# A nanobody against the strands of a TriTu family immunity protein

A methionine lies among the charged side chains on the strands of our target, a TriTu family immunity protein from Bacillales. Aspartates, a glutamate and an arginine share the site with it, and a nearby loop presents a phenylalanine. All the structures and binding outcomes here are computed, not measured.

Target: MLTLLKEWLSQNEKKLEGLGIKLDDLTYSVEGSPDPSLSVDHVSDSSMGRITVWSSKKIDIEVIDFNTGDTKLYEQKEITDDFPNFDLLLENYVKNMQ

Starting nanobody: QVQLQESGGGLVQAGGSLRLSCAASGNIYNAFFIGWYRQAPGKEREFVAAITRGGTTHYADSVKGRFTISRDNAKNTVYLQMNSLKPEDTAVYYCASRSPGYWGQGTQVTVSS

Predicted starting complex, target first:
């Protein structure tokens, strides 16, 4: 799950930058976590975004407006497929980051 | 326990400078961003500046070029350096974090003409 998200980010880096969405940071869970996770932070002119995936196939998505500090998007989902379509899962994320 | 503690507010003459500090707990310092908002009497709270965990900064147009946000990882503290202060900068300044979301209690800044 974590590797699949990281691969999607690599494949979509230019697309995201063309939309004004830049990678800010990547954070893995601590070594030895019972449910390893990857958090991905993005910034745009209007918004900050965080995507978190767990090895247990959970995904959290959050987008925050820079100017107000208010939440624009917050989603918590379980991924049922071993090979999820991140283009679909992250469609609203990318829309709200613009 | 998560806490944000502001300090550095006060009274200053127009054209002067102040430096606000926001001391954060360890968990909150790793928040997605830490920022400053302000509220003048009779007005709605407005954004001033933010710095992300990755170090990206963002400023309101009204403070660009005058205010600088920075962070000191060793002290778990975010600073707002305020230069060329104007009477319209008079407000209560709040430190805030997001992911997780917390607010400080505020510090008064008063700029006299």

Numbering runs sequentially along each chain, without an antibody scheme. In the starting model, the binder's CDR1 sets F32 and F33 against that methionine, M48. CDR2 meets the target's D24, D25 and F66, while CDR3 reaches its R50, E62 and I64. Every substitution is in the binder, and each mutant is built on, and compared with, the best design so far.

## The CDR1 aromatics

The A31L+F32R+F33M change decreases the binder's predicted affinity. Originally, A31 grazes target R50, F32 rests on the target's D41, M48, G49 and R50, and F33 also leans on M48. The mutant cannot be placed reliably, so its contacts are unknown. An arginine beside target R50 may be repelled, but the three substitutions cannot be separated here.

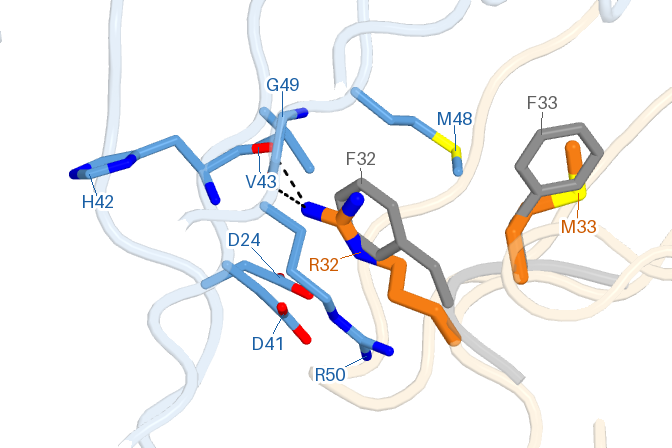
F32R and F33M near target D41, M48 and R50, with old side chains gray, new ones orange and target residues blue. Only one of the repeated predictions is pictured each time, with dashes for its possible hydrogen bonds; the text goes by what most predictions agree on, which may be fewer bonds.

## Polar contacts of CDR2 and CDR3

In terms of modelled binding, S99R is neither a gain nor a loss. The CDR3 serine hydrogen-bonds to target E62 and, through its backbone, to target R50. Arginine instead forms a salt bridge with E62 and a hydrogen bond to target Y74. Binder Y37 and R98 lose contacts, however, which may cancel the benefit.

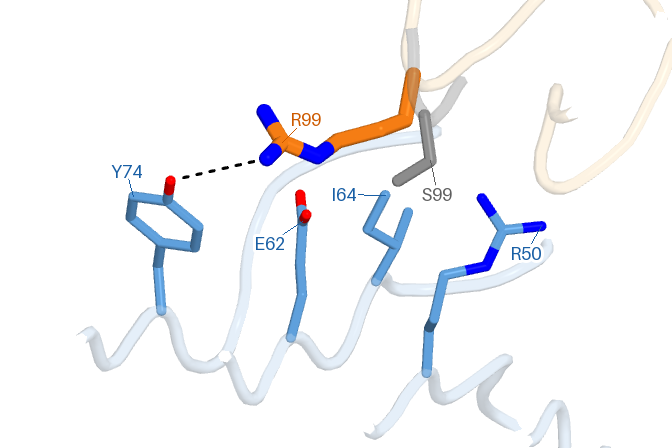
S99R beside target R50, E62 and Y74.

G54R leaves the binder's predicted hold as it was. The CDR2 glycine bonds to target D24 through its backbone; arginine bonds to the backbone of D24 and lies along it and target D25. No salt bridge appears, so a positive charge near acids need not pair with them.

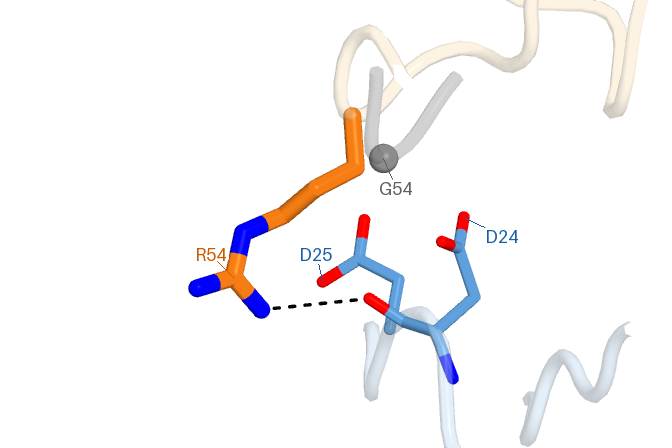
G54R next to target D24 and D25.

With R98H engineered into CDR3, the target is expected to find the binder an unchanged partner. Histidine keeps arginine's contact with target I64 and its bond to the backbone of target G69, but drops the bond to target T71. Binder Y37 also loses its bond to G69. The long, charged side chain seems dispensable.

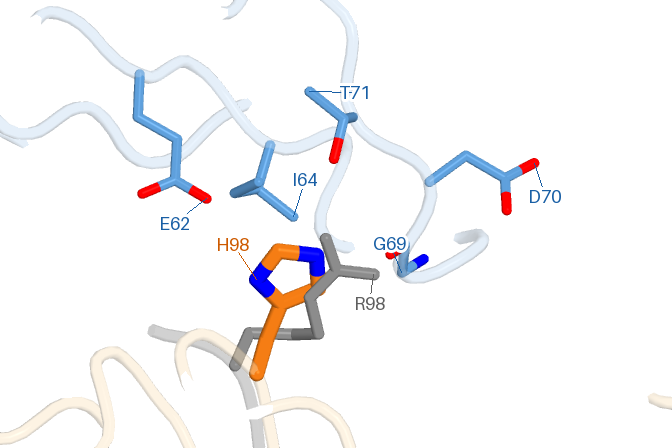
R98H among target I64, G69 and T71.

Next comes F33L+T52V+S99Y, which diminishes computed binding. Valine resembles T52 in shape but lacks the hydroxyl that bonds to target D24. The mutant also removes a ring from target M48 and brings bulk toward target E62. Any of these could matter, and there is no dependable model of the complex to decide among them.

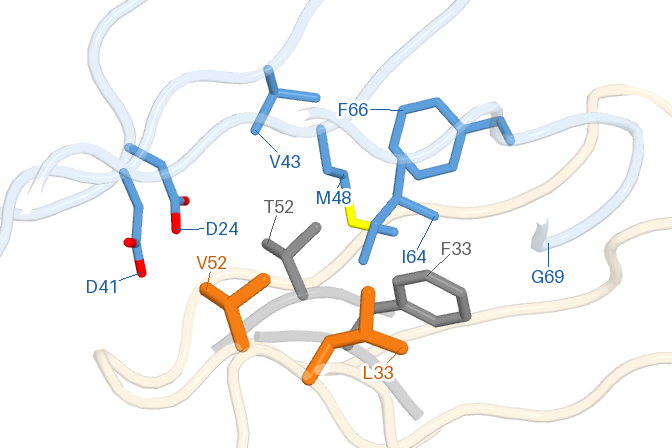
T52V and F33L near target D24, M48 and F66.

The G55Y+R98Y+S99D change does not appreciably alter predicted affinity. Position 55 only skims target D24 before and after. Y98 keeps the contact with target I64 and the bond to target T71. D99 forms a salt bridge with target R50 but sits close to target E62, so attraction and repulsion may offset each other. The starting nanobody remains the best design so far.

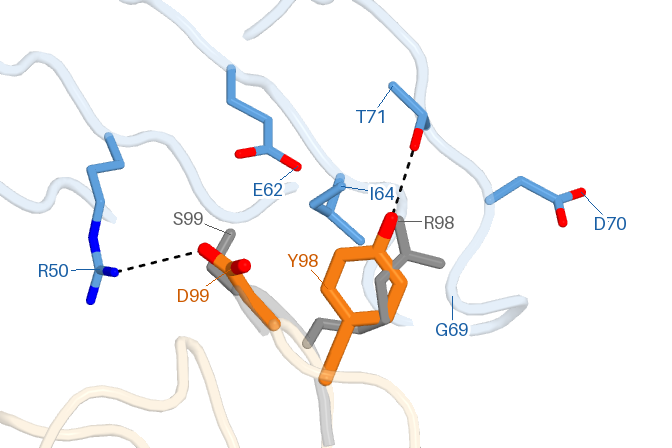
R98Y and S99D with target R50, E62, I64 and T71.

For predicted binding, R53K+H58V+R98M is an improvement, and all three substitutions are carried forward. K53 preserves arginine's salt bridge to target D25 and hydrogen bond to target T27, and now lies against D25, although its charge approaches target R50. V58 rests on target F66, as histidine did. M98 gives up arginine's hydrogen bonds and settles against the target's I64 and G69.

Elsewhere, binder F33 gains contact with target F66, while binder Y37 and S99 lose their bonds to target G69 and R50, respectively. Nonpolar packing may more than repay the lost bonds, but no single substitution can take the credit.

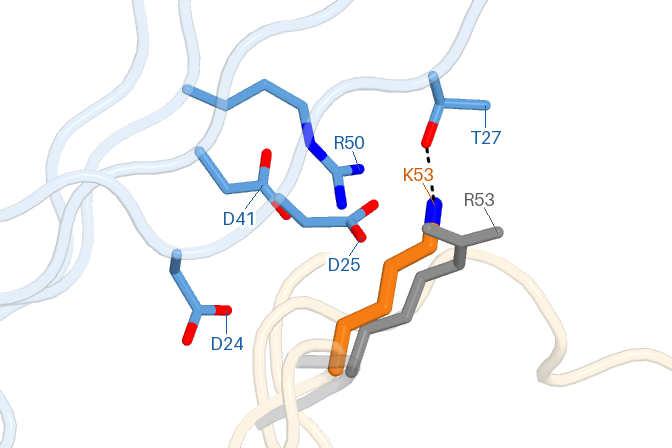
R53K amid target D25, T27 and R50.

G54T leaves the modelled grip of this new design much as it was. Threonine still hydrogen-bonds to target D24 and adds contact with it and target D25. As with arginine here, covering more of these acids appears to buy little, and glycine stays.

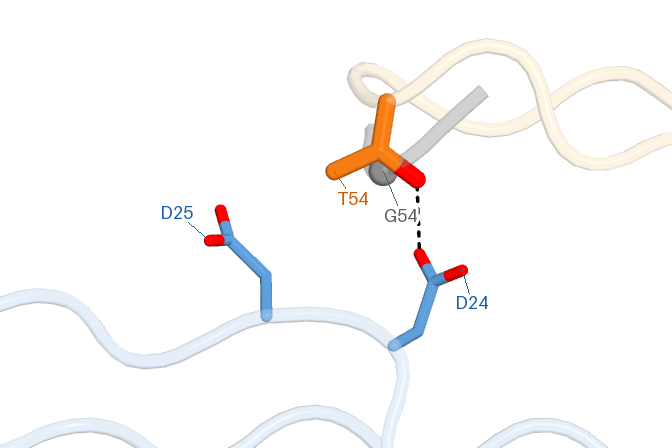
G54T alongside target D24 and D25.

## Around the target's M48 and R50

Given N30Y+F33L+G54N, the binder is predicted to be a looser partner. Y30 loses the backbone hydrogen bond that N30 makes to target R50. L33 still touches the target's M48 and F66 but no longer reaches its I64, and binder F32 loses contact with target E62 and I64. N54 retains a bond to target D24, now to its backbone. Thinner CDR1 packing is a plausible cause, though not an isolated one.

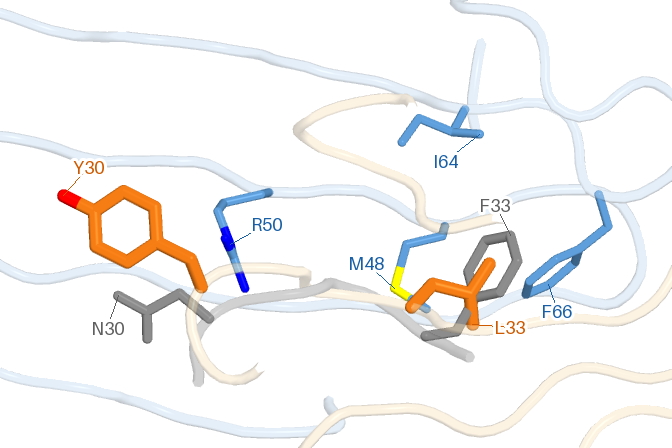
F33L and N30Y with target M48, R50, I64 and F66.

Now take K53Y+T56M+S99L: computed binding is diminished. Y53 gives up the salt bridge to target D25 and the bond to target T27, and M56 loses threonine's bond to target D24. L99 spreads over the target's M48, G49, R50, E62 and I64, while binder F32 withdraws from part of that surface. Both the lost polar contacts and the crowding could contribute.

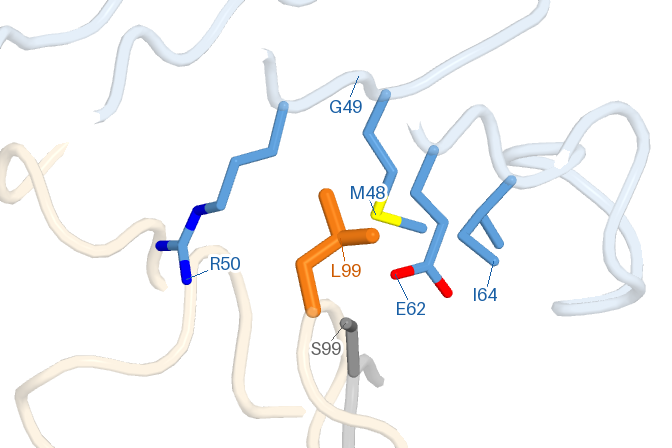
S99L against target M48, R50, E62 and I64.

The F32D+T52R+T56H change sharply decreases predicted affinity, and no trustworthy arrangement of the complex emerges. It replaces the ring on target M48 with a carboxylate and removes both threonines that bond to target D24. The nonpolar and polar parts of the interface probably suffer together.

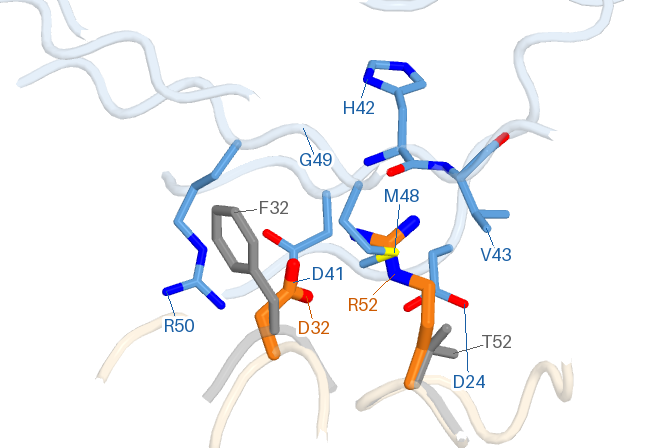
F32D and T52R laid onto the earlier design's pose, near target D24, D41, M48 and R50.

As far as modelled binding goes, N30D is neither an advance nor a setback, and it is not kept. The backbone bond to target R50 fades to a glancing contact, and the aspartate forms no salt bridge. That bond therefore seems to contribute little.

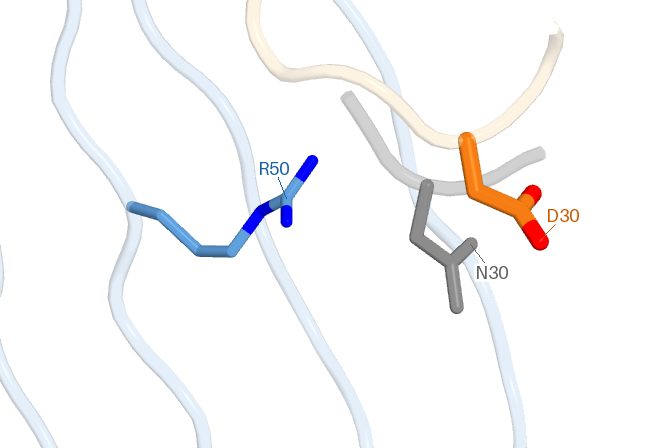
N30D beside target R50.

F32D+F33M+T52N leaves the predicted hold far looser. All three original side chains touch target M48, with F33 also covering target I64 and F66, and T52 bonding to target D24. The mutant's placement is uncertain, but stripping this cover from the methionine while adding a charge is a likely explanation.

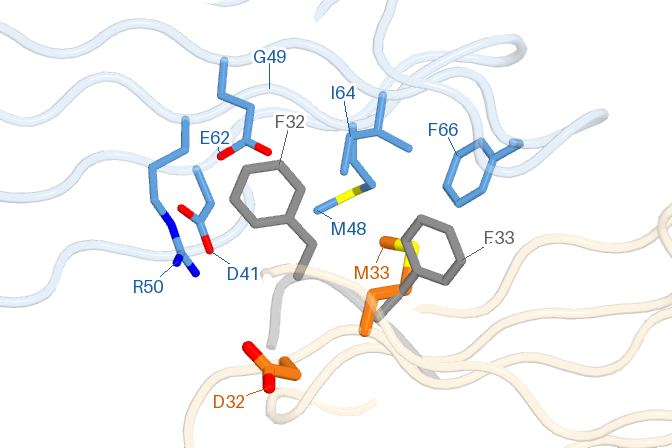
F32D and F33M superimposed on the earlier design's pose, with target M48, R50, I64 and F66.

If S99L alone is introduced, the target is expected to find a looser partner. Leucine trades serine's bond to target E62 for broad contact with the target's M48, G49, R50, E62 and I64, plus a backbone bond to R50. The binder shifts, and its F32 loses G49, R50 and E62. Leucine seems to compete for surface that F32 already occupies. Arginine and aspartate, tolerated in the starting background, found charged partners and stayed off M48.

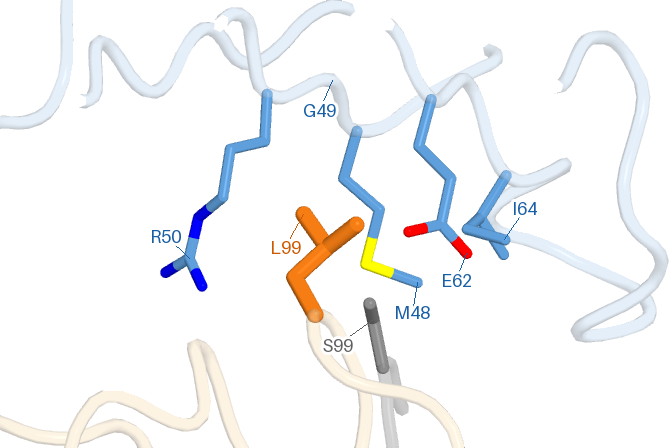
S99L with target M48, G49, R50, E62 and I64.

## CDR1 and CDR2 across the strands

Consider A31T+T52E+G55D, which greatly diminishes computed binding. A31 and G55 make only faint contact, with target R50 and D24 respectively, whereas T52 bonds to D24 and touches target M48. The new contacts cannot be modelled with confidence, but two added carboxylates near D24 would plausibly repel it.

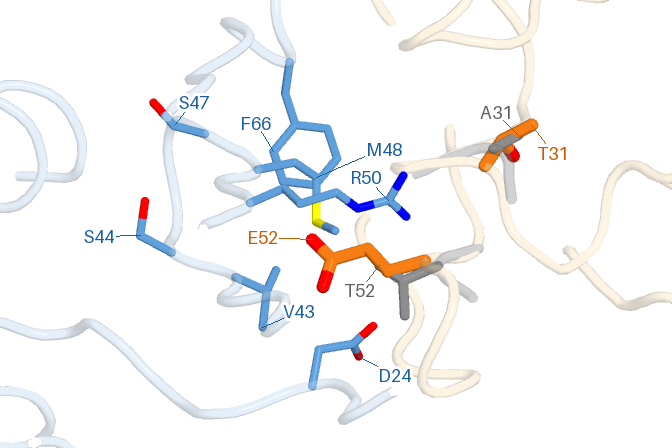
T52E and A31T overlaid on the earlier design's pose, near target D24, M48 and R50.

The F33I+K53Y+S99N change lowers predicted affinity by a wide margin. It removes the ring on the target's M48, I64 and F66, the charge paired with its D25, and the hydroxyl bonded to its E62. No reliable geometry is available to apportion the damage, although this is again a loss that includes K53Y.

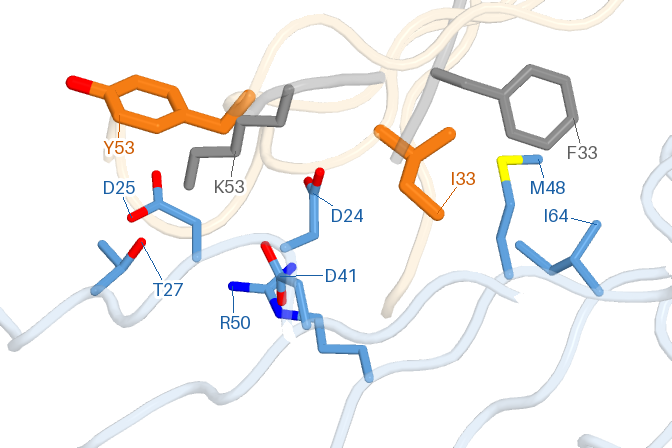
K53Y and F33I near target D25, T27, M48 and I64.

In terms of predicted binding, F32E is a step backward. Phenylalanine spans the target's M48, G49, R50, E62 and I64. Glutamate still touches M48 and R50 and bonds to the backbone of G49, but its charge comes close to target D41. Repulsion, along with the cost of taking a carboxylate out of water, probably outweighs the new bond.

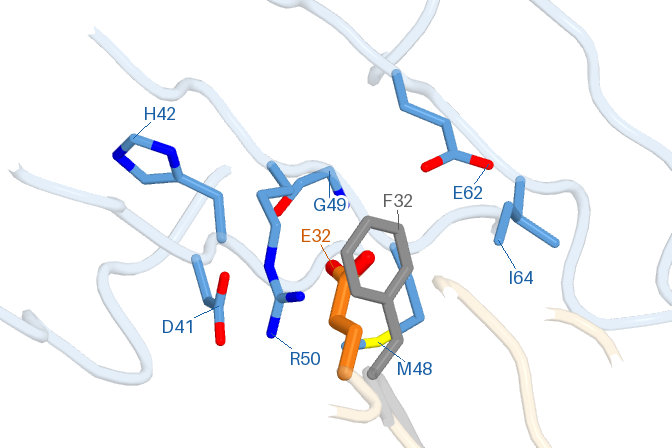
F32E among target D41, M48, G49 and R50.

F32L leaves the modelled hold far tighter, and it is carried forward. Leucine keeps the target's M48, G49 and R50, releases its E62 and I64, and touches its D41 without bringing a charge. Binder T52 gains packing against target D24. Binder K53 no longer sits close to target R50, and keeps its salt bridge to target D25 despite losing some packing there. A smaller nonpolar side chain may fit this spot better and let CDR2 settle, though the contacts alone do not explain so large a gain.

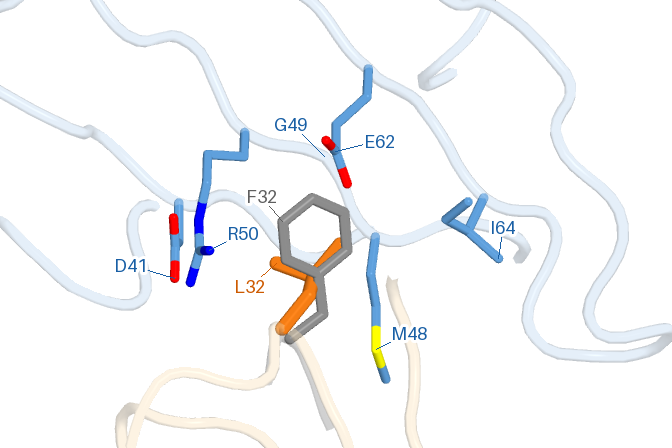
F32L against target D41, M48, G49 and R50.

With N30D+F33Y+K53R added, the binder is predicted to be an essentially unchanged partner, so these substitutions are not kept. D30 retains the backbone bond to target R50, and Y33 covers the target's M48, I64 and F66 as phenylalanine does. R53 bridges to target D25 and D41 and bonds to target S39 in place of T27. It also approaches target R50, which may offset the extra salt bridge.

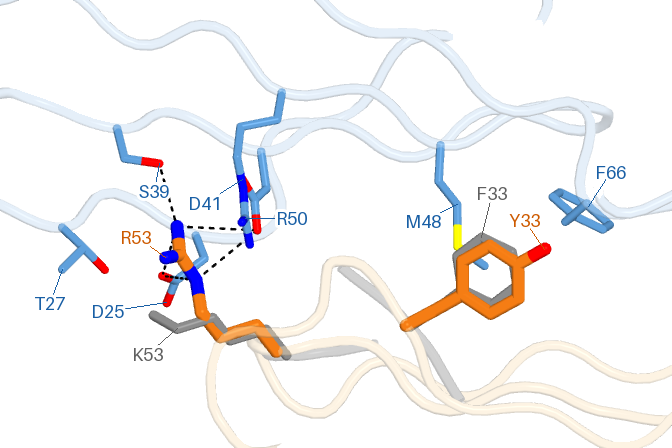
K53R and F33Y with target D25, D41, M48, R50 and F66.

## The whole interface

The best design overall is F32L+R53K+H58V+R98M. It is predicted to bind far better than the starting nanobody, and its interface is modelled with confidence.

Final nanobody: QVQLQESGGGLVQAGGSLRLSCAASGNIYNALFIGWYRQAPGKEREFVAAITKGGTTVYADSVKGRFTISRDNAKNTVYLQMNSLKPEDTAVYYCASMSPGYWGQGTQVTVSS

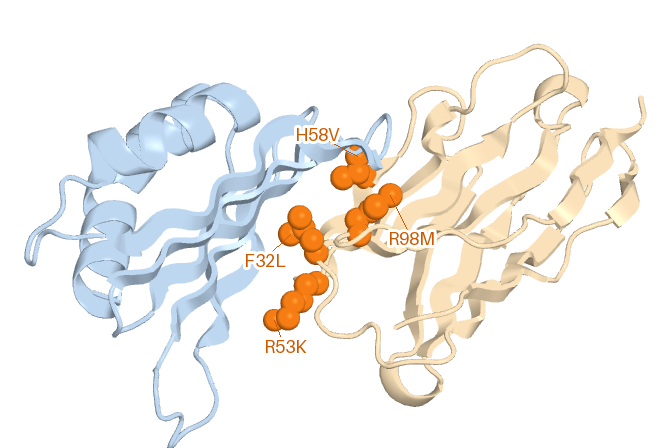
The final complex, with the target pale blue, the binder pale orange and side chains that differ from the start as orange spheres.

The predictions favor nonpolar cover over the target's M48, with polar contacts around it. The clearest preference is for leucine at binder position 32, where it beats phenylalanine and glutamate does worse than either. At position 33 they favor an aromatic ring, phenylalanine or tyrosine, reaching across target M48, I64 and F66. Every nonaromatic replacement belongs to a losing mutant, although none is tested alone.

In CDR2, the favored pattern is threonines at 52 and 56 bonding to target D24, with lysine or arginine at 53 paired with target D25. Binder V58 and M98 suit the surface around target F66 and G69, with the caveat that they arrive together with K53. Serine at 99 bonds to target E62 and leaves room for CDR1. Positions 30 and 54 tolerate the single substitutions tried without benefiting from them.

The predictions argue against charge at binder position 32, added acids near target D24, and combinations that remove T52 or the positive charge at 53. They also disfavor leucine at 99, where new contacts appear to come at the expense of a neighbor's.